# Side-chain replacements in a nanobody against a ClpS domain

The target was a ClpS core domain-containing adaptor protein from an unclassified Lentisphaerota bacterium, and the binder was a 112-residue nanobody.

Target sequence: MAMPQPDSTHKTDTVTRKELNPICQVVLFNDEANSMEYVVLCLMQVFGHNLSIAAKIMYEAHHRGRAIAEVEDESPANHHLNQLHTHGLNACVERI

Starting nanobody: EVQLVESGGGLVQAGGSLRLSCVASGITFRSALLAWYRQPPGNERDWVATILLDMTSYADSVKGRFTVSRDNAKNTLYLQMNSLEPEDTATYYCWDFSSKIWGQGTLVTVSS

In silico complex, binder last:
């Protein structure tokens, strides 16, 4: 789950965090207002996750308070965050 | 009150088949997020399969051999297990994510 560490001393590929489109986590928080089934369907629709992955993300958020829904560039992460918010889910984007 | 009752476990020879049932009450069965788990002797509980509406997902170790299904008229979740292997020996549980209720479990023993 964790991103590779930033590499300020590495020459072969420096595009991730230095190109103004950093790698981010879309984080889903526990939800007491929406059903678990609804959350799973939202995750499948927003991210294209299969049922097993969506259910695991939902359950981890429920059990631990938060779960990583996806790791992706900042631009798509913000787009997906907006979709989650439109569905009424609590979420945020965090830079890695 | 939510209750889940598994049945259909038993002793079966390797290569054989067995169908497990889980009768549910107290939930909105048609739309419930349900799963099968199993606990091999001396091990932690492992995910087997999940169903929501008409969508299903399976653990890699059972893909192609096990099929989860449900009969909404009977409020019953099924697990059809084919090509059973000794490694499938476990107590099998059904699980309802929303109510956090497990069934009592049904033991499957696969002999060589």

Every complex described here was a computer model, and every outcome was predicted from those models rather than measured. Residues are numbered sequentially along each chain, without an antibody numbering scheme.

The starting design sat on a largely helical surface. In its CDR2 loop, Leu52 lay against the target's Glu37, Val40, Leu41 and Leu51. Nearby, the binder's Thr50 touched target Leu51, Met55 touched Met44, Ser57 touched Leu51 and Ser52, and framework Trp47 also met Ser52.

Target Glu37 formed hydrogen bonds with the backbone of Leu33 in CDR1 and with Ser98 in CDR3. Also in CDR3, Trp95 and Phe97 rested on target Tyr59, and Lys100 hydrogen-bonded to target His62. Each mutant was built from, and compared with, the best design so far, called the parent.

## Leu52Trp

In silico, the Leu52Trp mutant's affinity declined relative to the parent. The binder's leucine had lain among target Glu37, Val40, Leu41 and Leu51, whereas the mutant could not be placed reliably. Tryptophan's rigid double ring may have been too bulky for that space.

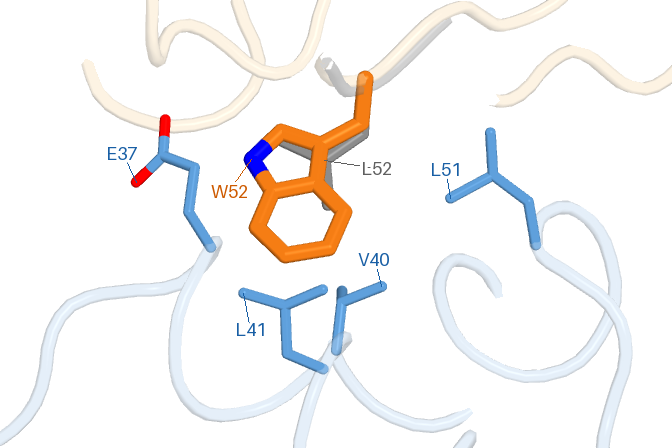
Leu52Trp laid onto the parent's pose, with the old side chain gray, the new one orange, and target Glu37, Val40, Leu41 and Leu51 blue. These views use one predicted model apiece and draw its polar contacts as dashes; the description keeps to bonds found in a majority of the models.

## Ser57Leu

Versus the parent, Ser57Leu was predicted to be the weaker binder. Serine had touched target Leu51 and Ser52, and no dependable pose emerged with leucine. A larger, nonpolar side chain perhaps fitted poorly beside the target's polar Ser52, despite the leucine next door.

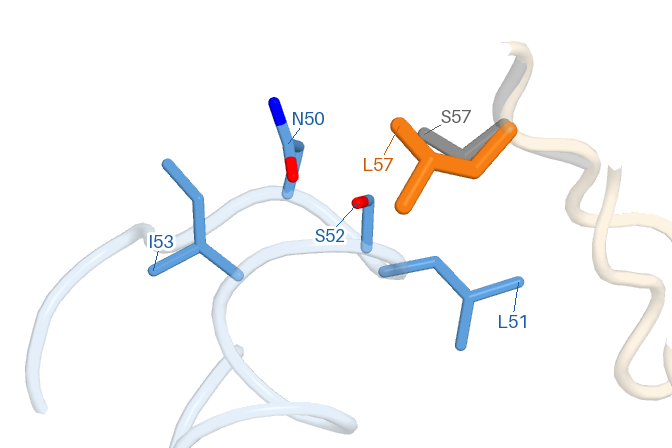
Ser57Leu overlaid on the parent's pose, near target Asn50, Leu51, Ser52 and Ile53.

## Leu52Gly

Leu52Gly worsened the computed affinity for the target. Glycine has no side chain to offer target Val40, Leu41 and Leu51, and the model did not settle on a binding position. Removing leucine probably left a gap in the hydrophobic contact and may also have loosened CDR2.

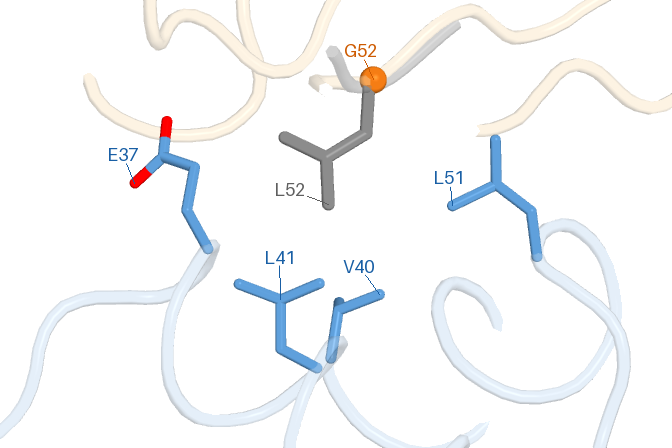
Leu52Gly superimposed on the parent's pose, with target Glu37, Val40, Leu41 and Leu51.

## Leu52Gln

In the Leu52Gln mutant, the modelled association with the target was weaker than in the parent, and the pose was uncertain. Glutamine is close to leucine in size but ends in a polar amide. Burying that group against target Val40, Leu41 and Leu51 would probably cost more in lost hydration than it returned.

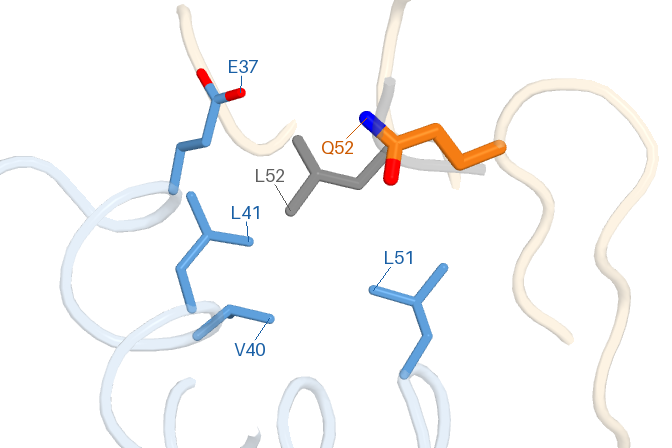
Leu52Gln with target Glu37, Val40, Leu41 and Leu51.

## Met55Tyr

The prediction for Met55Tyr could be summed up as far better. Methionine, in CDR2, had touched only target Met44, while tyrosine reached Leu41, Met44 and Leu51. The binder's Leu53 also came into contact with target Leu41. The broad ring seemed to cover more of this hydrophobic patch, and the mutant became the parent.

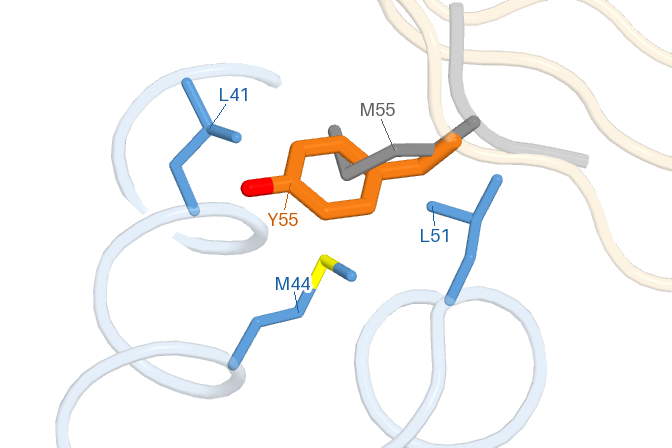
Met55Tyr with target Leu41, Met44 and Leu51.

## Leu33Tyr

With Leu33Tyr in place, predicted binding was much weaker than for the parent. Leucine had leaned on target Glu37 and hydrogen-bonded to it through the backbone, but the mutant had no trustworthy pose. A backbone bond can survive a replacement in principle, so the likelier problem was that the larger ring crowded CDR1 away from the target.

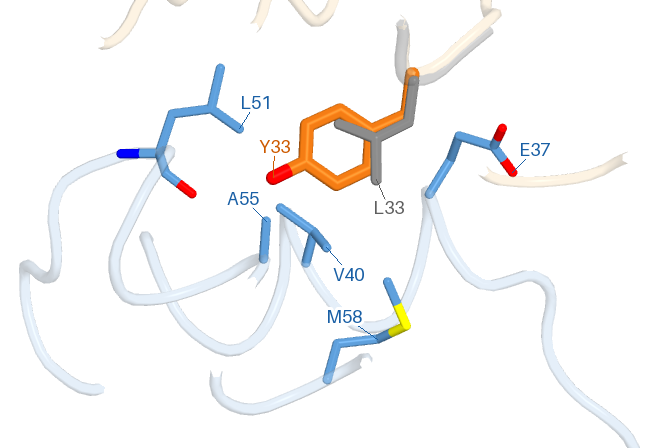
Leu33Tyr laid onto the parent's pose, near target Glu37, Val40, Leu51, Ala55 and Met58.

## Phe97Asp

The computed affinity of Phe97Asp fell far below the parent's. The CDR3 phenylalanine had rested against target Tyr59, and with aspartate the binder's placement was unresolved. Exchanging an aromatic ring for a short, charged group presumably removed nonpolar contact and introduced a charge that was costly to bury.

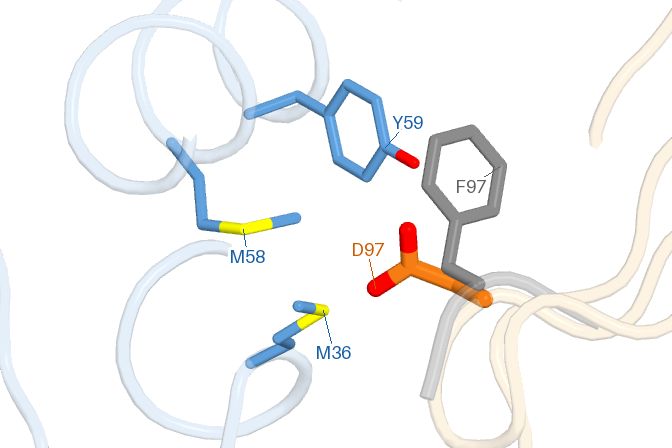
Phe97Asp overlaid on the parent's pose, with target Met36, Met58 and Tyr59.

## Ser98Arg

Against the parent, Ser98Arg was expected to be a much weaker binder. Serine's hydrogen bond to target Glu37 gave way to a salt bridge with the same residue. That looks favorable on paper, so the contacts did not explain the result. Arginine may simply have been too long for a position that suited serine.

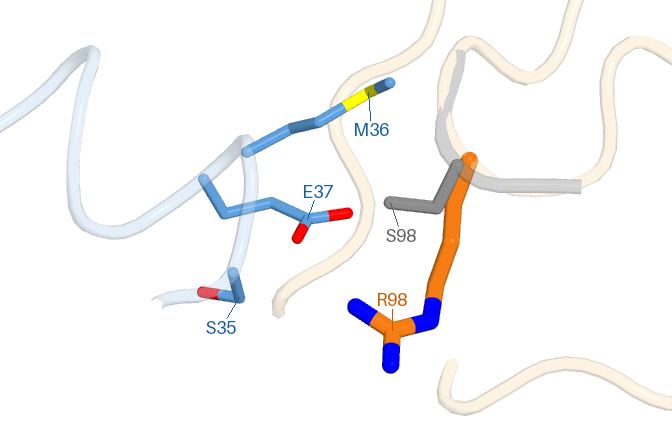
Ser98Arg with target Ser35, Met36 and Glu37.

## Ser98Thr

Predicted affinity worsened with Ser98Thr. Threonine kept the hydrogen bond to target Glu37, so no lost contact accounted for the decline. Its extra methyl group might have crowded the site or strained the CDR3 loop.

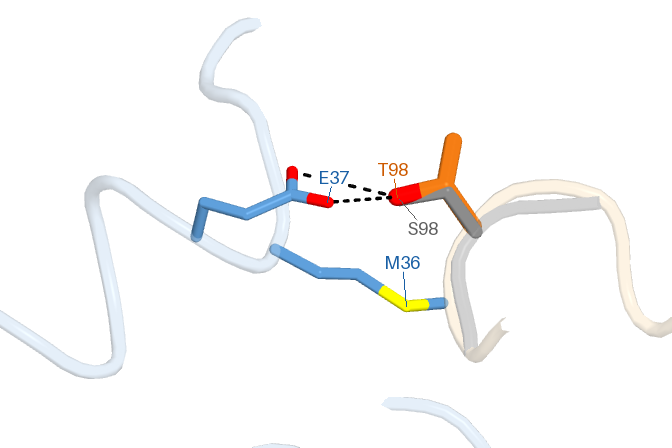
Ser98Thr with target Met36 and Glu37.

## Ser98Val

In the Ser98Val mutant, the predicted interaction was far weaker than in the parent, and no reliable pose was found. Valine is shaped like threonine but has no hydroxyl to offer target Glu37. Its larger decline suggested that the hydrogen bond mattered in addition to size.

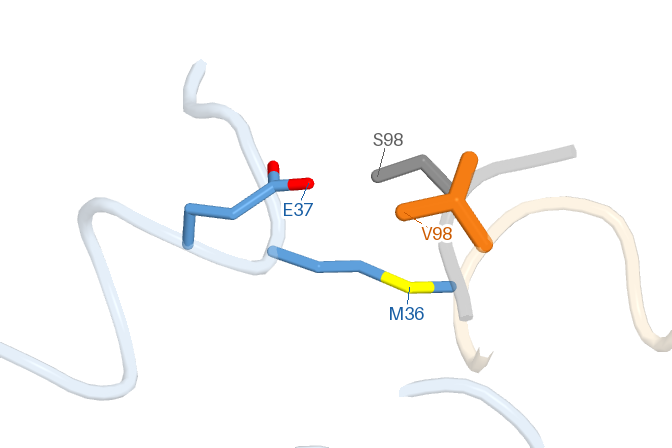
Ser98Val with target Met36 and Glu37.

## Leu52Phe

For Leu52Phe, the computed verdict was far worse. Leucine's fit against target Glu37, Val40, Leu41 and Leu51 gave way to an uncertain pose. Phenylalanine is also hydrophobic, so this result, together with the tryptophan, glycine and glutamine mutants, suggested that the site needed a particular shape as well as nonpolar character.

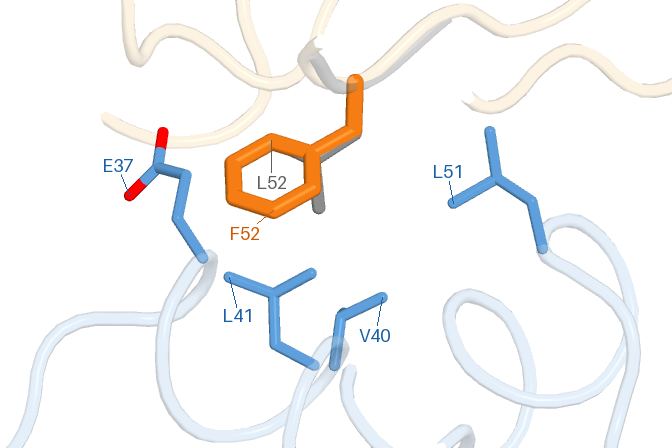
Leu52Phe superimposed on the parent's pose, with target Glu37, Val40, Leu41 and Leu51.

## Ser57Asp

With Ser57Asp in place, modelled binding was stronger than for the parent. In this parent, serine had touched and hydrogen-bonded to target Ser52. Aspartate kept those interactions and added hydrogen bonds to target Asn50 and the backbone of Ser52.

Asn50 lies in a loop just before a helix, and the first turn of a helix exposes backbone NH groups that often welcome a carboxylate. That may be why aspartate suited the site. The mutant became the parent, now carrying Met55Tyr + Ser57Asp.

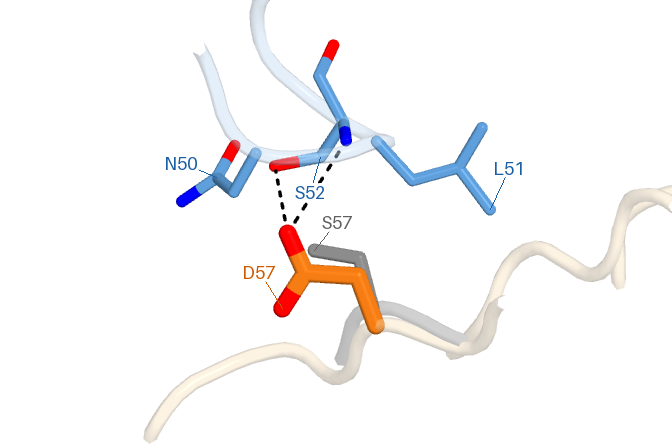
Ser57Asp with target Asn50, Leu51 and Ser52.

## Ser98Arg on the Tyr55 + Asp57 parent

In silico, Ser98Arg lowered affinity relative to this parent. Arginine again traded serine's hydrogen bond for a salt bridge with target Glu37. The binder's Asp57 gained contact with target Asn50, and its Asp96 no longer sat close to the like-charged Glu37.

However, binder Leu33 lost its close contact with Glu37, and binder Leu53 left target Leu41. Accommodating arginine apparently shifted the interface at a cost that outweighed these gains.

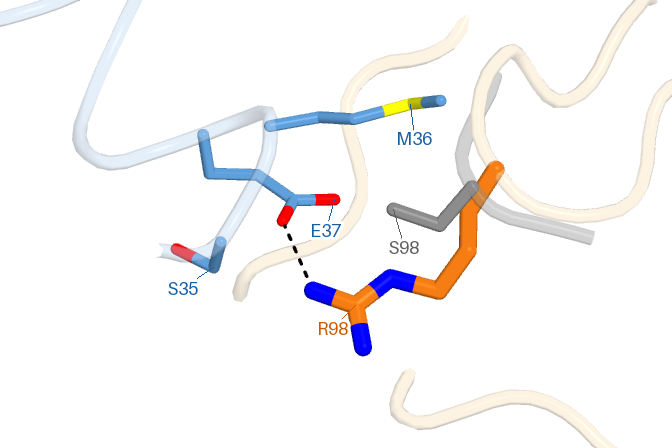
Ser98Arg with target Ser35, Met36 and Glu37.

## Ser98Thr on the Tyr55 + Asp57 parent

Compared with the parent, Ser98Thr was predicted to bind less well. Both side chains hydrogen-bonded to target Glu37, leaving the difference unexplained by contacts. Seeing the same decline in a second background supported the idea that this position had little spare room.

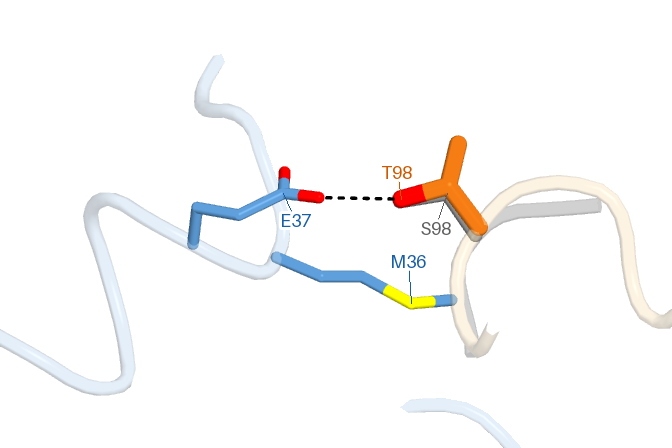
Ser98Thr with target Met36 and Glu37.

## Leu52Gly on the Tyr55 + Asp57 parent

Leu52Gly sharply reduced the computed affinity. Without leucine against target Glu37, Val40, Leu41 and Leu51, the binder again had no well-defined pose. The improvements at binder positions 55 and 57 seemed unable to substitute for this central contact.

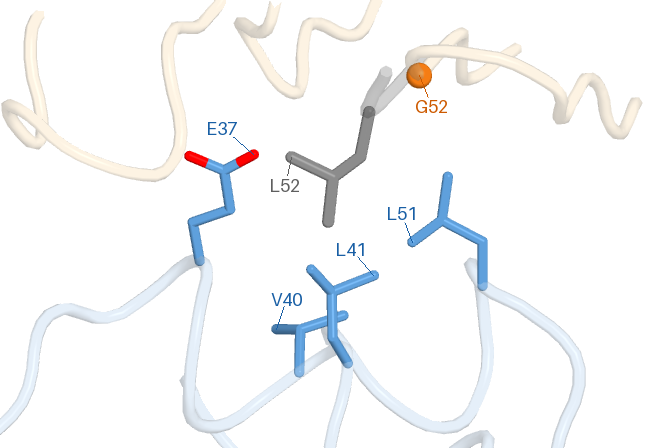
Leu52Gly laid onto the parent's pose, with target Glu37, Val40, Leu41 and Leu51.

## Tyr55Met

In the Tyr55Met mutant, which restored the starting residue, predicted binding was weaker than in the parent. Here both side chains touched target Leu41 and Met44, so the identity of their partners did not explain the difference. Tyrosine's flat, rigid ring may have covered them more fully than flexible methionine. Tyr55 stayed.

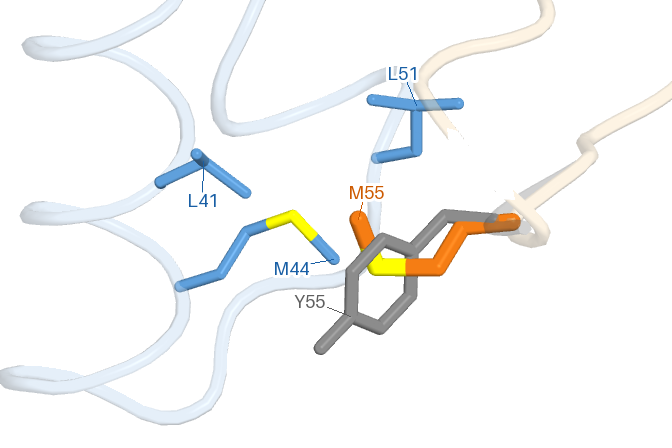
Tyr55Met with target Leu41, Met44 and Leu51.

## Asp57Thr

Asp57Thr came out far worse in the prediction. Threonine touched target Leu51 and Ser52 but made none of aspartate's hydrogen bonds to Asn50 or Ser52. Taken with the serine and leucine results, this suggested that well-placed hydrogen bonds mattered more here than nonpolar contact. Asp57 was retained.

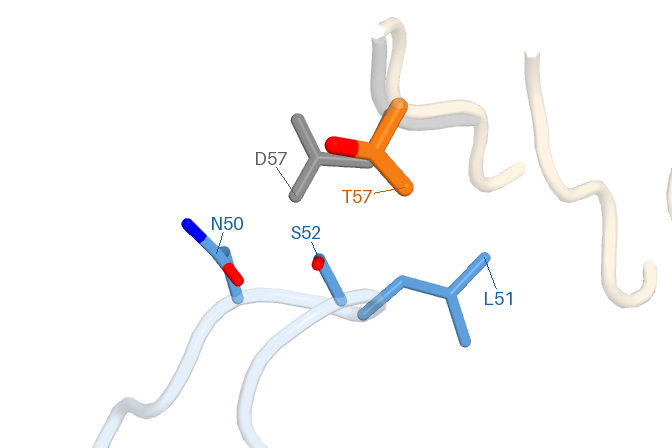
Asp57Thr with target Asn50, Leu51 and Ser52.

## Lys100Glu

With Lys100Glu in place, binding was predicted to be stronger than for the parent. Lysine, in CDR3, had touched and hydrogen-bonded to target His62. Glutamate instead hydrogen-bonded to target Tyr59 and His63 and lay against Tyr59. A carboxylate can accept hydrogen bonds from both a tyrosine hydroxyl and a histidine ring, which plausibly repaid the loss of His62. This replacement was kept.

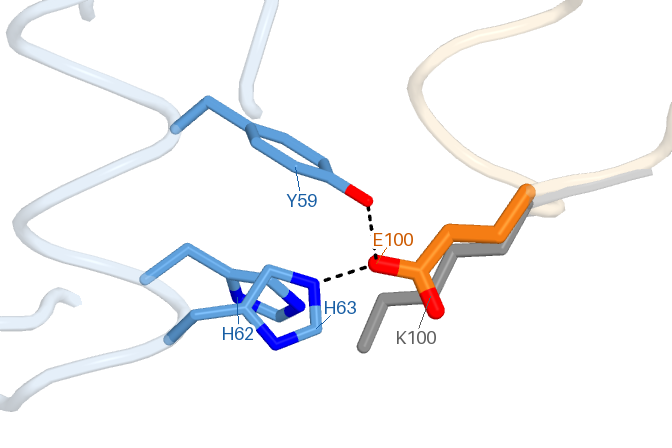
Lys100Glu with target Tyr59, His62 and His63.

## The final design

The best design carried Met55Tyr + Ser57Asp + Lys100Glu. It was predicted to bind far better than the starting nanobody, and its interface was modelled with confidence.

Final nanobody: EVQLVESGGGLVQAGGSLRLSCVASGITFRSALLAWYRQPPGNERDWVATILLDYTDYADSVKGRFTVSRDNAKNTLYLQMNSLEPEDTATYYCWDFSSEIWGQGTLVTVSS

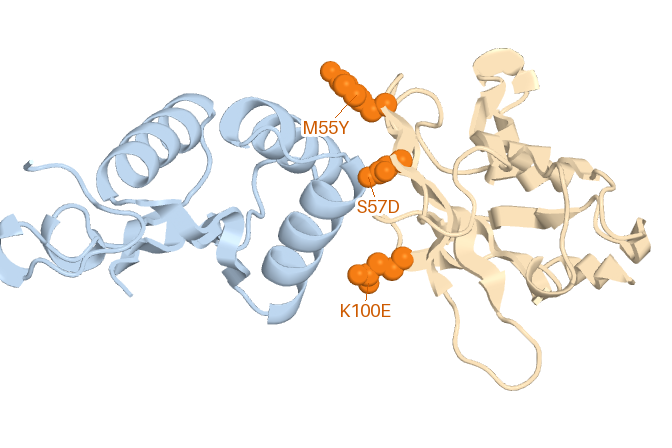
The whole final complex, with the target pale blue, the binder pale orange, and the side chains changed from the start as orange spheres.

## What this target wants from a binder

The predictions favored close coverage of the hydrophobic patch formed by target Val40, Leu41, Met44 and Leu51. At binder position 52, leucine outperformed larger aromatics, polar glutamine and glycine. At position 55, tyrosine was preferred to methionine, with the binder's Leu53 and Thr50 adding contacts on the same patch.

Around target Glu37, the predictions favored keeping Leu33, with its backbone hydrogen bond, and a small hydroxyl-bearing serine at binder position 98. The binder's Asp96 remained near Glu37, a possible repulsion that was never tested by replacing it. Target Tyr59 was met by the binder's aromatic Trp95 and Phe97, the latter also touching target Ala55. Acidic side chains were favored where the target offered hydrogen-bond donors: Asp57 facing Asn50 and Ser52, and Glu100 facing Tyr59 and His63.

The models argued against extra bulk at binder positions 33, 52 and 98, against leucine or threonine at 57, and against exchanging the ring at 97 for an acid. They also cautioned against judging a replacement by one attractive contact, since a new salt bridge to target Glu37 came with weaker predicted binding in both backgrounds.